# Fitting a nanobody to a putative zinc-binding protein

The surface this nanobody covers is made of two helical stretches, a loop and the start of a strand. It belongs to a putative zinc-binding protein from Pseudodesulfovibrio, and it offers acidic side chains, nonpolar patches and backbone groups open to hydrogen bonding.

Target sequence: MAGDPKFAKLIFSCSGCADVGEIADQTARRLTRDGVGRMFCLASMAAGIEKKIKIAQDADKVLVMDGCPLDCASKTLAAADIPWTARLRMTDQGFDKGESPATPERIDLAADIARKAFES

Starting nanobody: QVQLVESGGGSVQPGGSLRLSCVVSGYTISNLLKGWFRQVPGKGLEWVSGITPRRGITYYADSVKGRFTISQDNAKNTVYLQMNSLKPEDTAMYYCAASEGGYLRTPGYDYWGKGTQVTVSS

A model of the two together, with the target as the first chain:
Amino acid sequence: MAGDPKFAKLIFSCSGCADVGEIADQTARRLTRDGVGRMFCLASMAAGIEKKIKIAQDADKVLVMDGCPLDCASKTLAAADIPWTARLRMTDQGFDKGESPATPERIDLAADIARKAFES
Amino acid sequence: QVQLVESGGGSVQPGGSLRLSCVVSGYTISNLLKGWFRQVPGKGLEWVSGITPRRGITYYADSVKGRFTISQDNAKNTVYLQMNSLKPEDTAMYYCAASEGGYLRTPGYDYWGKGTQVTVSS
């Protein structure tokens, strides 16, 4: 069901190694559980897995979420020619790197922001 | 400084064809997401088409799908829009745009041309 390339809403997040990256990752998983979109594999874009890249290129909507200004997820998608329709960076949303553990409250807030960005 | 210069606009009868060109200087198009937008006076910008830099994946608004074709020639640093089966509703100022980012359909592109007029009328 998820991953129908013609009508799929796909979500990409950074790897989540920093606290703000974890917020991006956990938000992507929350939006998937809530049926807003389907979290897709960022690593497959970087690895050049052609079947996955084609699915991502054919998606109706793409949300990319980075944790910090390094923009690793966005740069990974750009390198694979995956355009996006919405983009967020957690450090632009009031989450300071190193001071923003991925608590349920922060993930709730990030999910609300991301849902609005994805629907606009 | 990056400049985008459109050409190829003009007047044509319904059912006719035009080919727009957008020559880019000051940057190579092989690193840019390129797009075409159009605007009727008094209305907002409408995204028409886009092409990705590395694999050349093309995207079209529903209103032009099947009639318009975007392409790029990296050797000439040029982006094209072939417009076939033109309708009066296609009358607009057409803008070439380019982005270092990955936004496809929004006017958040980094570089814009000044536009070329396309008029479709009897």

All structures and outcomes here are computed from a structural model, and none has been checked by experiment. Numbering is sequential along each chain and follows no antibody scheme.

The starting binder uses two of its variable loops. CDR2 gathers around target D81 and P83 and reaches the helices, while CDR3 lies along target W84 and its neighbours. Each step makes one or more replacements in the best design so far.

## Step 1

Problem: What happens with Y59N + G102V, one replacement in each binding loop?

Solution: The variant is predicted to bind far worse and is dropped. Binder Y59 originally rests on target P83 and hydrogen-bonds to the Q57 backbone, while binder G102 pairs its backbone with that of target W84. Asparagine has less reach than tyrosine, and valine restricts the backbone more than glycine. Either could matter, but the variant cannot be placed reliably on the target.

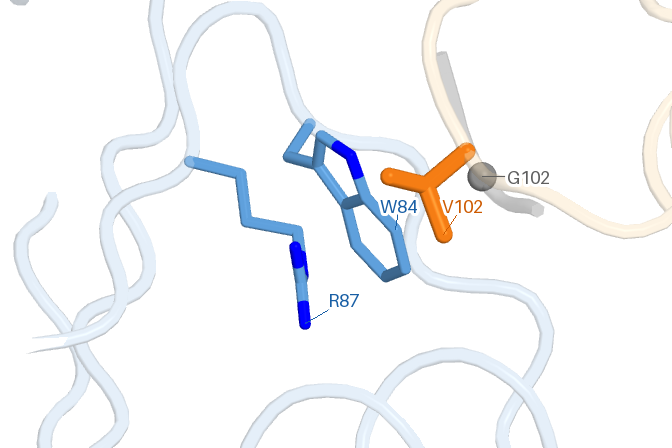
G102V overlaid on the earlier pose near target W84 and R87, with the old side chain gray, the new one orange and target residues blue. Each close-up shows one of several predicted models, with close polar atoms joined by dashes; the discussion ignores those that don't recur across predictions.

## Step 2

Problem: How does CDR2 respond to the polar side chain added by G56N?

Solution: Predicted binding is about the same. Glycine and asparagine both merely graze target D81, so the amide finds no new partner. Elsewhere, binder L104 loses its backbone hydrogen bond to target W84. The starting design stays.

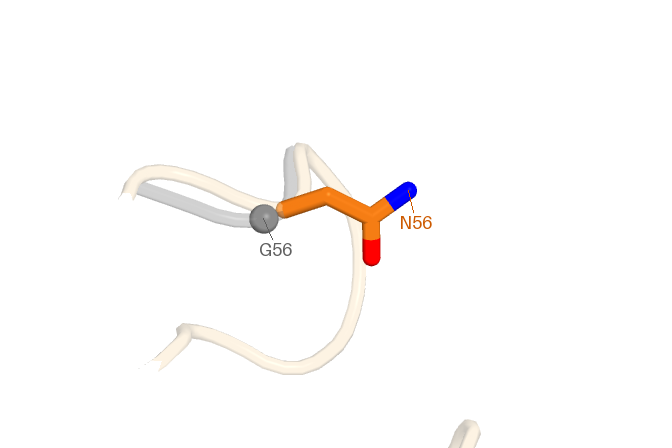
G56N, with no target residue near enough to be drawn.

## Step 3

Problem: What does G102I + L104S do in CDR3?

Solution: This pair is predicted to bind far worse and is set aside. Both original residues hydrogen-bond to the backbone of target W84, and the leucine also leans on target P83. No dependable pose emerges afterwards. Branched isoleucine may strain the backbone pairing, or small, polar serine may cover the proline poorly.

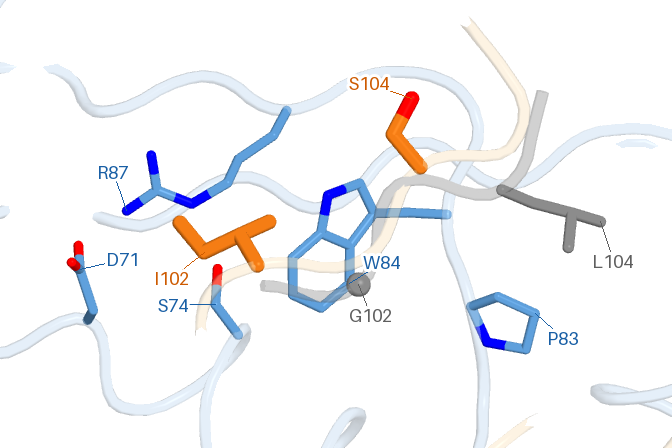
G102I + L104S overlaid on the earlier pose, with target D71, S74, P83, W84 and R87.

## Step 4

Problem: How does P53R, which adds a positive charge to CDR2, fare?

Solution: It is predicted to bind worse, so proline stays. Binder P53 only brushes target D81, and although arginine could in principle pair with that acid, the variant's placement is uncertain. Proline's rigid ring may help shape the loop for its contacting neighbours.

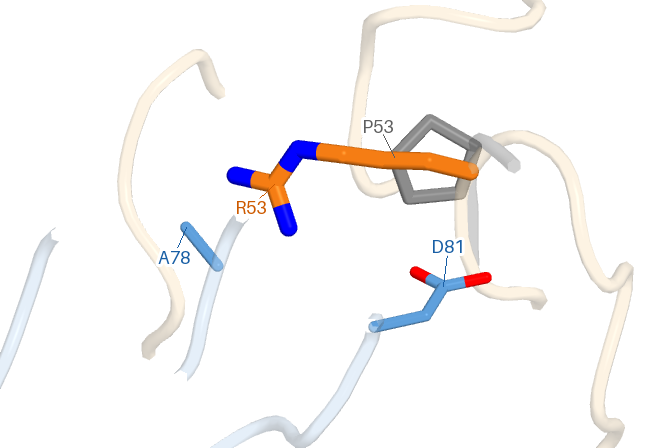
P53R beside target A78 and D81.

## Step 5

Problem: What follows when Y103W + L104F enlarges adjacent CDR3 side chains?

Solution: The model predicts worse binding, and neither replacement is kept. Binder Y103 lies against target W84, T85 and R87, and binder L104 against target P83. The larger rings may fit this stretch less well, though without a trustworthy pose neither can be singled out.

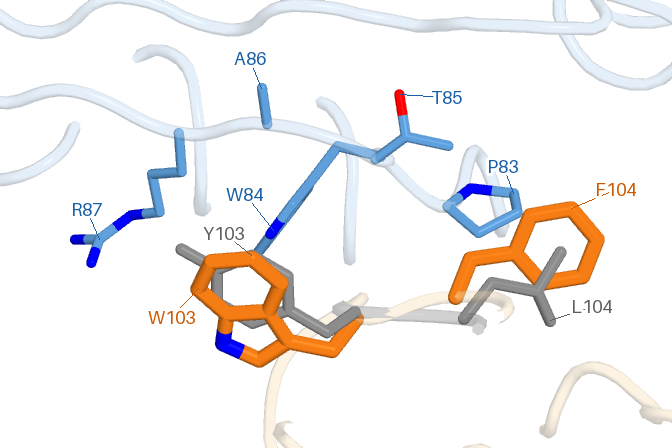
Y103W + L104F along target residues P83 to R87.

## Step 6

Problem: What about an uncharged aromatic ring in CDR2, through P53Y?

Solution: The design is predicted to bind far worse and is discarded. Proline's glancing contact with target D81 gives way to an unresolved interface. Since arginine and tyrosine both do harm here, lost rigidity or added bulk is a likelier cause than charge.

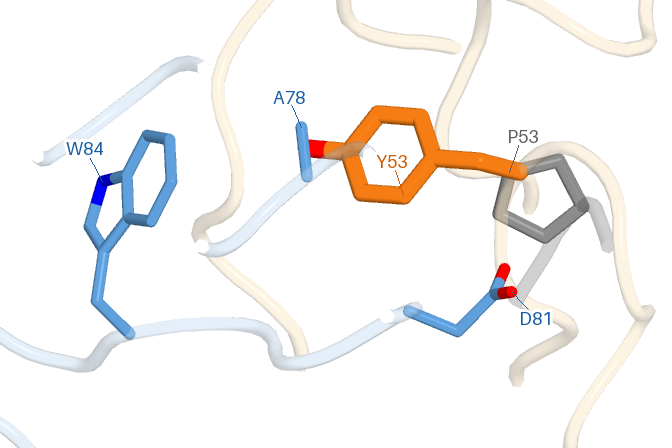
P53Y with target A78, D81 and W84.

## Step 7

Problem: How do the two loops take P53H + G102I + R105W?

Solution: Far worse binding is predicted, leaving the starting design in place. Before the change, binder P53 skims target D81, binder R105 skims target D60 and T85, and binder G102 bonds to the target W84 backbone. The new contacts cannot be read with confidence. Losing proline is a plausible contributor, given steps 4 and 6, but the three effects are inseparable.

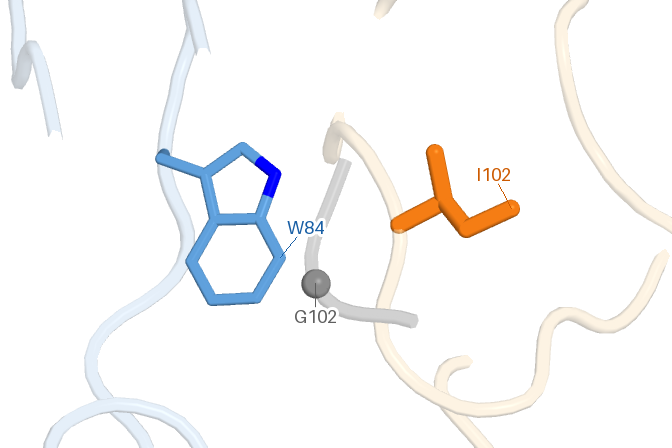
G102I overlaid on the earlier pose beside target W84.

## Step 8

Problem: What comes of R54K + I57N + G101S, two replacements in CDR2 and one in CDR3?

Solution: The variant is predicted to bind better and becomes the best design so far. Binder K54 keeps the backbone hydrogen bond and packing with target D81, but gives up arginine's contacts with target A78 and A79. Binder N57 rests on target Q57 as isoleucine does, and binder S101, like glycine, hardly meets target W84. A polar amide may suit the neighbouring glutamine, but the contacts do not explain the gain.

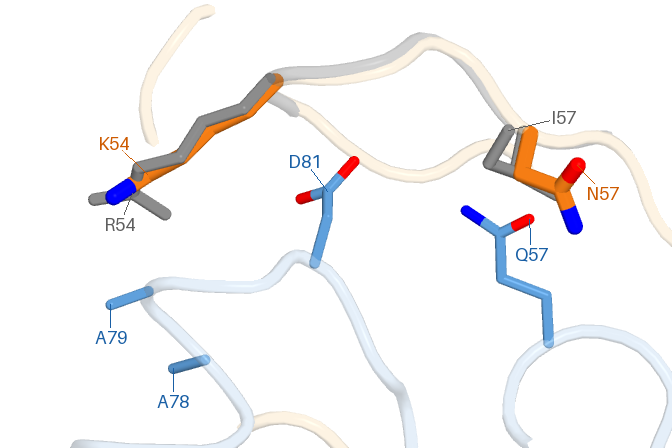
R54K + I57N with target Q57, A78, A79 and D81.

## Step 9

Problem: What is the effect of R105Y, which trades a CDR3 charge for a ring?

Solution: It is predicted to bind worse, and arginine remains. In the best design so far, binder R105 forms a salt bridge with target D60 and hydrogen-bonds to its backbone. Tyrosine instead settles against target T85. A positive charge may be preferable near this acidic edge of the site.

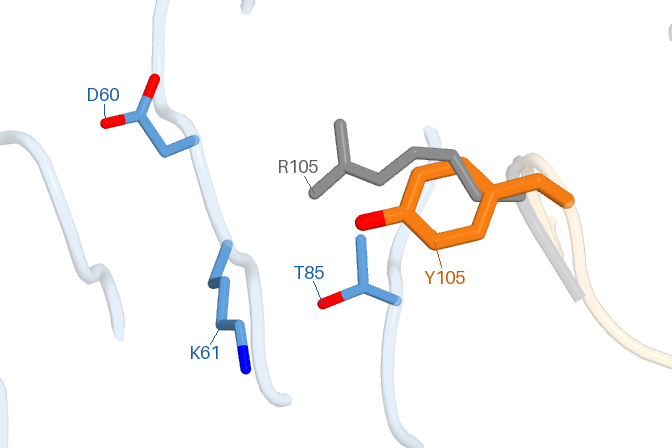
R105Y near target D60, K61 and T85.

## Step 10

Problem: Where does G56P + Y59S + L104N, spanning both loops, lead?

Solution: This design is predicted to bind far worse and is not carried forward. Binder G56 scarcely reaches target D81, but binder Y59 and L104 both cover target P83 and bond to the target backbone. No convincing pose is found for the variant. Small polar side chains probably cover P83 poorly, and the new proline could also distort CDR2.

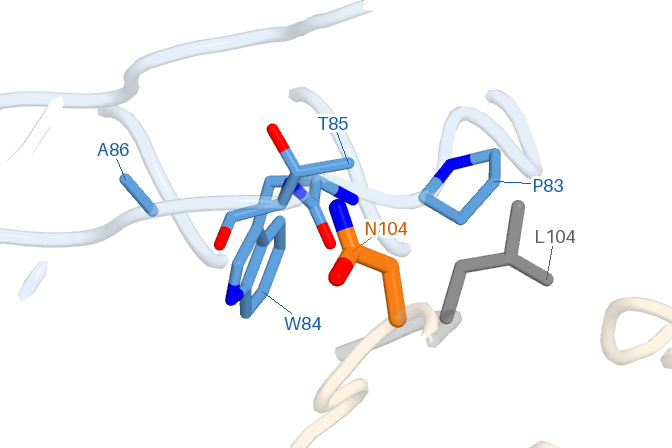
L104N overlaid on the earlier pose, with target P83, W84, T85 and A86.

## Step 11

Problem: What happens when G102Y puts a large side chain into CDR3?

Solution: The result is predicted to bind better, making it the best design so far. Binder Y102 keeps glycine's backbone pairing with target W84 and now nestles against target A78, D81, P83 and W84. It also hydrogen-bonds to D81 and the A78 backbone, while binder P53 loses its packing on D81.

Tyrosine seems to suit this spot because its ring covers surface while its hydroxyl finds polar partners. Size alone therefore cannot explain the earlier valine and isoleucine variants. Their branching near the backbone, or the accompanying replacements, might.

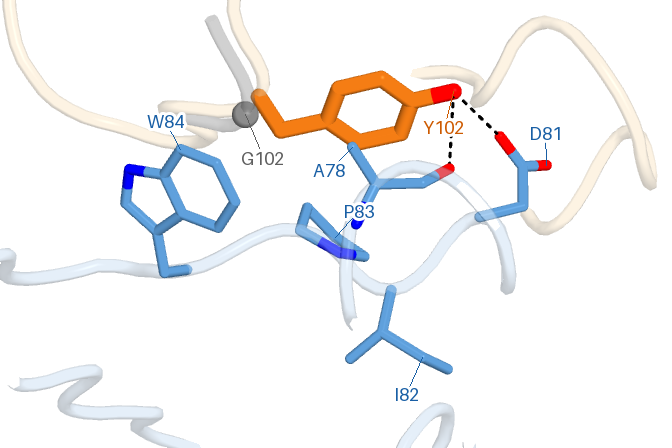
G102Y among target A78, D81, I82, P83 and W84.

## Step 12

Problem: How does the binder fare with R55Y + N57S + L104F, spread over CDR2 and CDR3?

Solution: It is predicted to bind far worse, so all three are rejected. Binder Y55 still holds target D81 but lacks arginine's salt bridge to target E50 and its packing on I53. Binder Y103 also loses touch with target A86.

Other contacts appear. Binder S57 hydrogen-bonds to target Q57, binder F104 spreads from target P83 onto W84 and T85, and binder K54 bonds to the target A79 backbone. The lost salt bridge may outweigh these additions, though it is not tested alone.

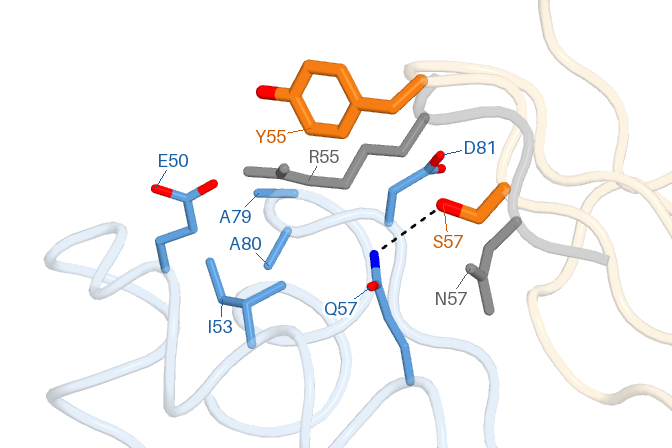
R55Y + N57S with target E50, I53, Q57 and D81.

## Step 13

Problem: What results from shrinking side chains in both loops with K54S + Y102G + R105K?

Solution: Predicted binding is far worse, and the variant is dropped. Binder K54, which at this stage bonds to the target A78 backbone and presses on D81, becomes a serine with only the backbone bond to D81. Binder G102 retains just its pairing with target W84, and binder K105 lets go of target D60 and T85. Step 11 suggests that removing the tyrosine accounts for part of the decline.

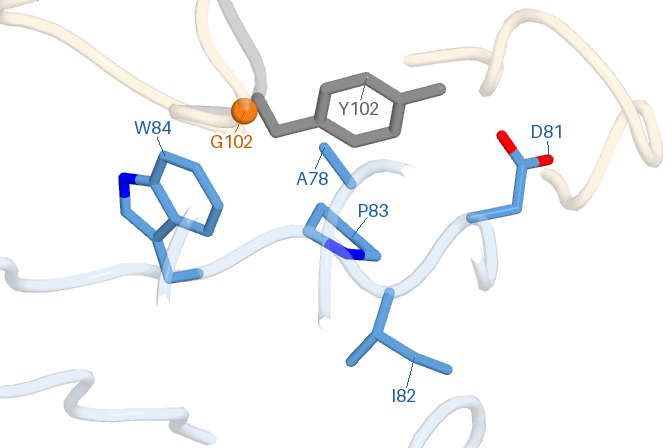
Y102G beside target A78, D81, I82, P83 and W84.

## Step 14

Problem: What does T52G + Y102M + Y103D do to the two loops?

Solution: The trio is predicted to bind far worse and is not adopted. Binder T52 and Y102 each hydrogen-bond to target D81 and touch P83, while binder Y103 lies on target W84, A86 and R87. The variant has no reliable pose. Glycine and methionine lack the hydroxyls suited to D81, and aspartate replaces a broad ring with a charge, so each could contribute.

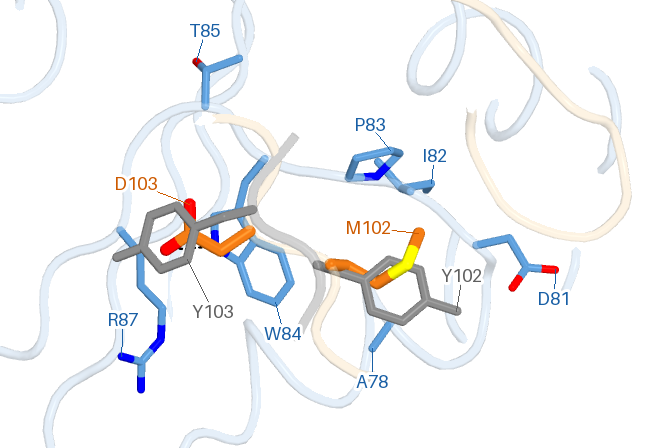
Y102M + Y103D with target A78, D81, P83, W84, T85 and R87.

## Step 15

Problem: Further along CDR3, what is the effect of R105K + P107L?

Solution: This pair is predicted to bind better and gives the new best design so far. Binder K105 gives up arginine's salt bridge and hydrogen bond with target D60, along with its contact on T85. Neither proline nor leucine at binder position 107 touches the target consistently, so the contacts leave the improvement unexplained. Lysine keeps the positive charge, and removing proline may let CDR3 settle differently.

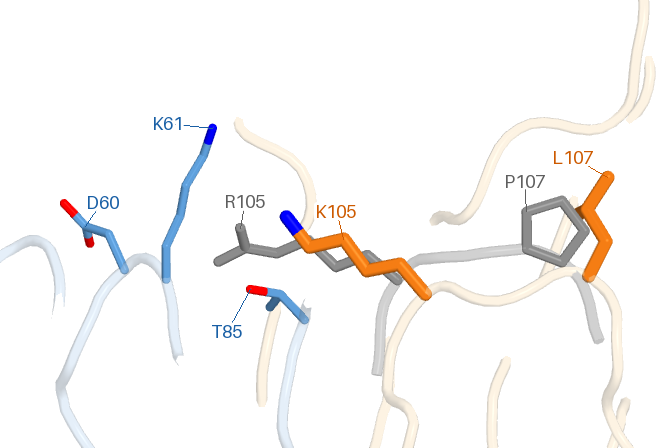
R105K + P107L with target D60, K61 and T85.

## Step 16

Problem: How does CDR2 respond to T52S + P53M?

Solution: The variant is predicted to bind far worse and is set aside. Binder S52 keeps the hydrogen bond to target D81 but, lacking threonine's methyl group, no longer packs against D81 and P83. Binder R55 loses target I53, and binder L104 loses target P83.

Binder M53 gains a backbone bond to target D81, and binder K65, Y102 and K105 add contacts with target D60, A78 and T85, respectively. These gains apparently cannot offset looser central packing or the loss of proline.

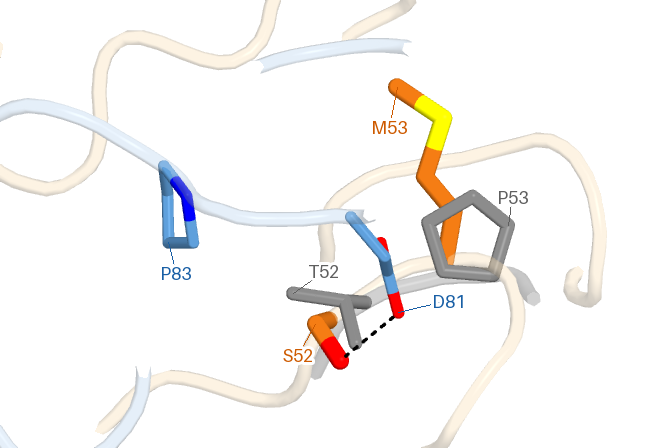
T52S + P53M next to target D81 and P83.

## What this target wants

The best design overall comes from step 15 and carries R54K + I57N + G101S + G102Y + R105K + P107L. It is predicted to bind far better than the start, with a confidently modelled interface.

Final sequence: QVQLVESGGGSVQPGGSLRLSCVVSGYTISNLLKGWFRQVPGKGLEWVSGITPKRGNTYYADSVKGRFTISQDNAKNTVYLQMNSLKPEDTAMYYCAASESYYLKTLGYDYWGKGTQVTVSS

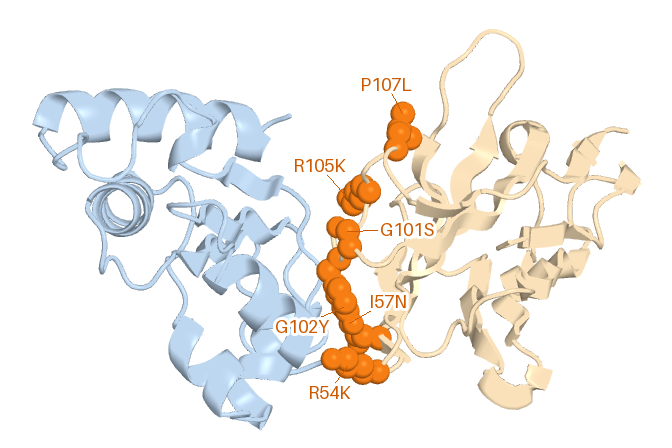
The whole final complex, with the target pale blue, the binder pale orange and side chains that differ from the start as orange spheres.

The predictions favor a binder centred on the target loop from D81 to W84. Target D81 takes hydrogen bonds from binder T52 and Y102 and from the backbones of K54 and R55. Target P83 is covered by binder T52, Y59, Y102 and L104, and target W84 pairs with the binder backbone at 102 and 104. Tyrosine at 102 is the only gain traced to a single replacement.

Around that centre, the models favor a binder with proline at 53, arginine at 55 to reach target E50, tyrosine at 103 and a positive residue at 105, which need not form a salt bridge. They disfavor bulky replacements for binder P53 and, on the weaker evidence of combined replacements, valine or isoleucine at 102 and smaller side chains in place of those covering target P83. Extra contacts are not expected to help when they come at the cost of this central packing.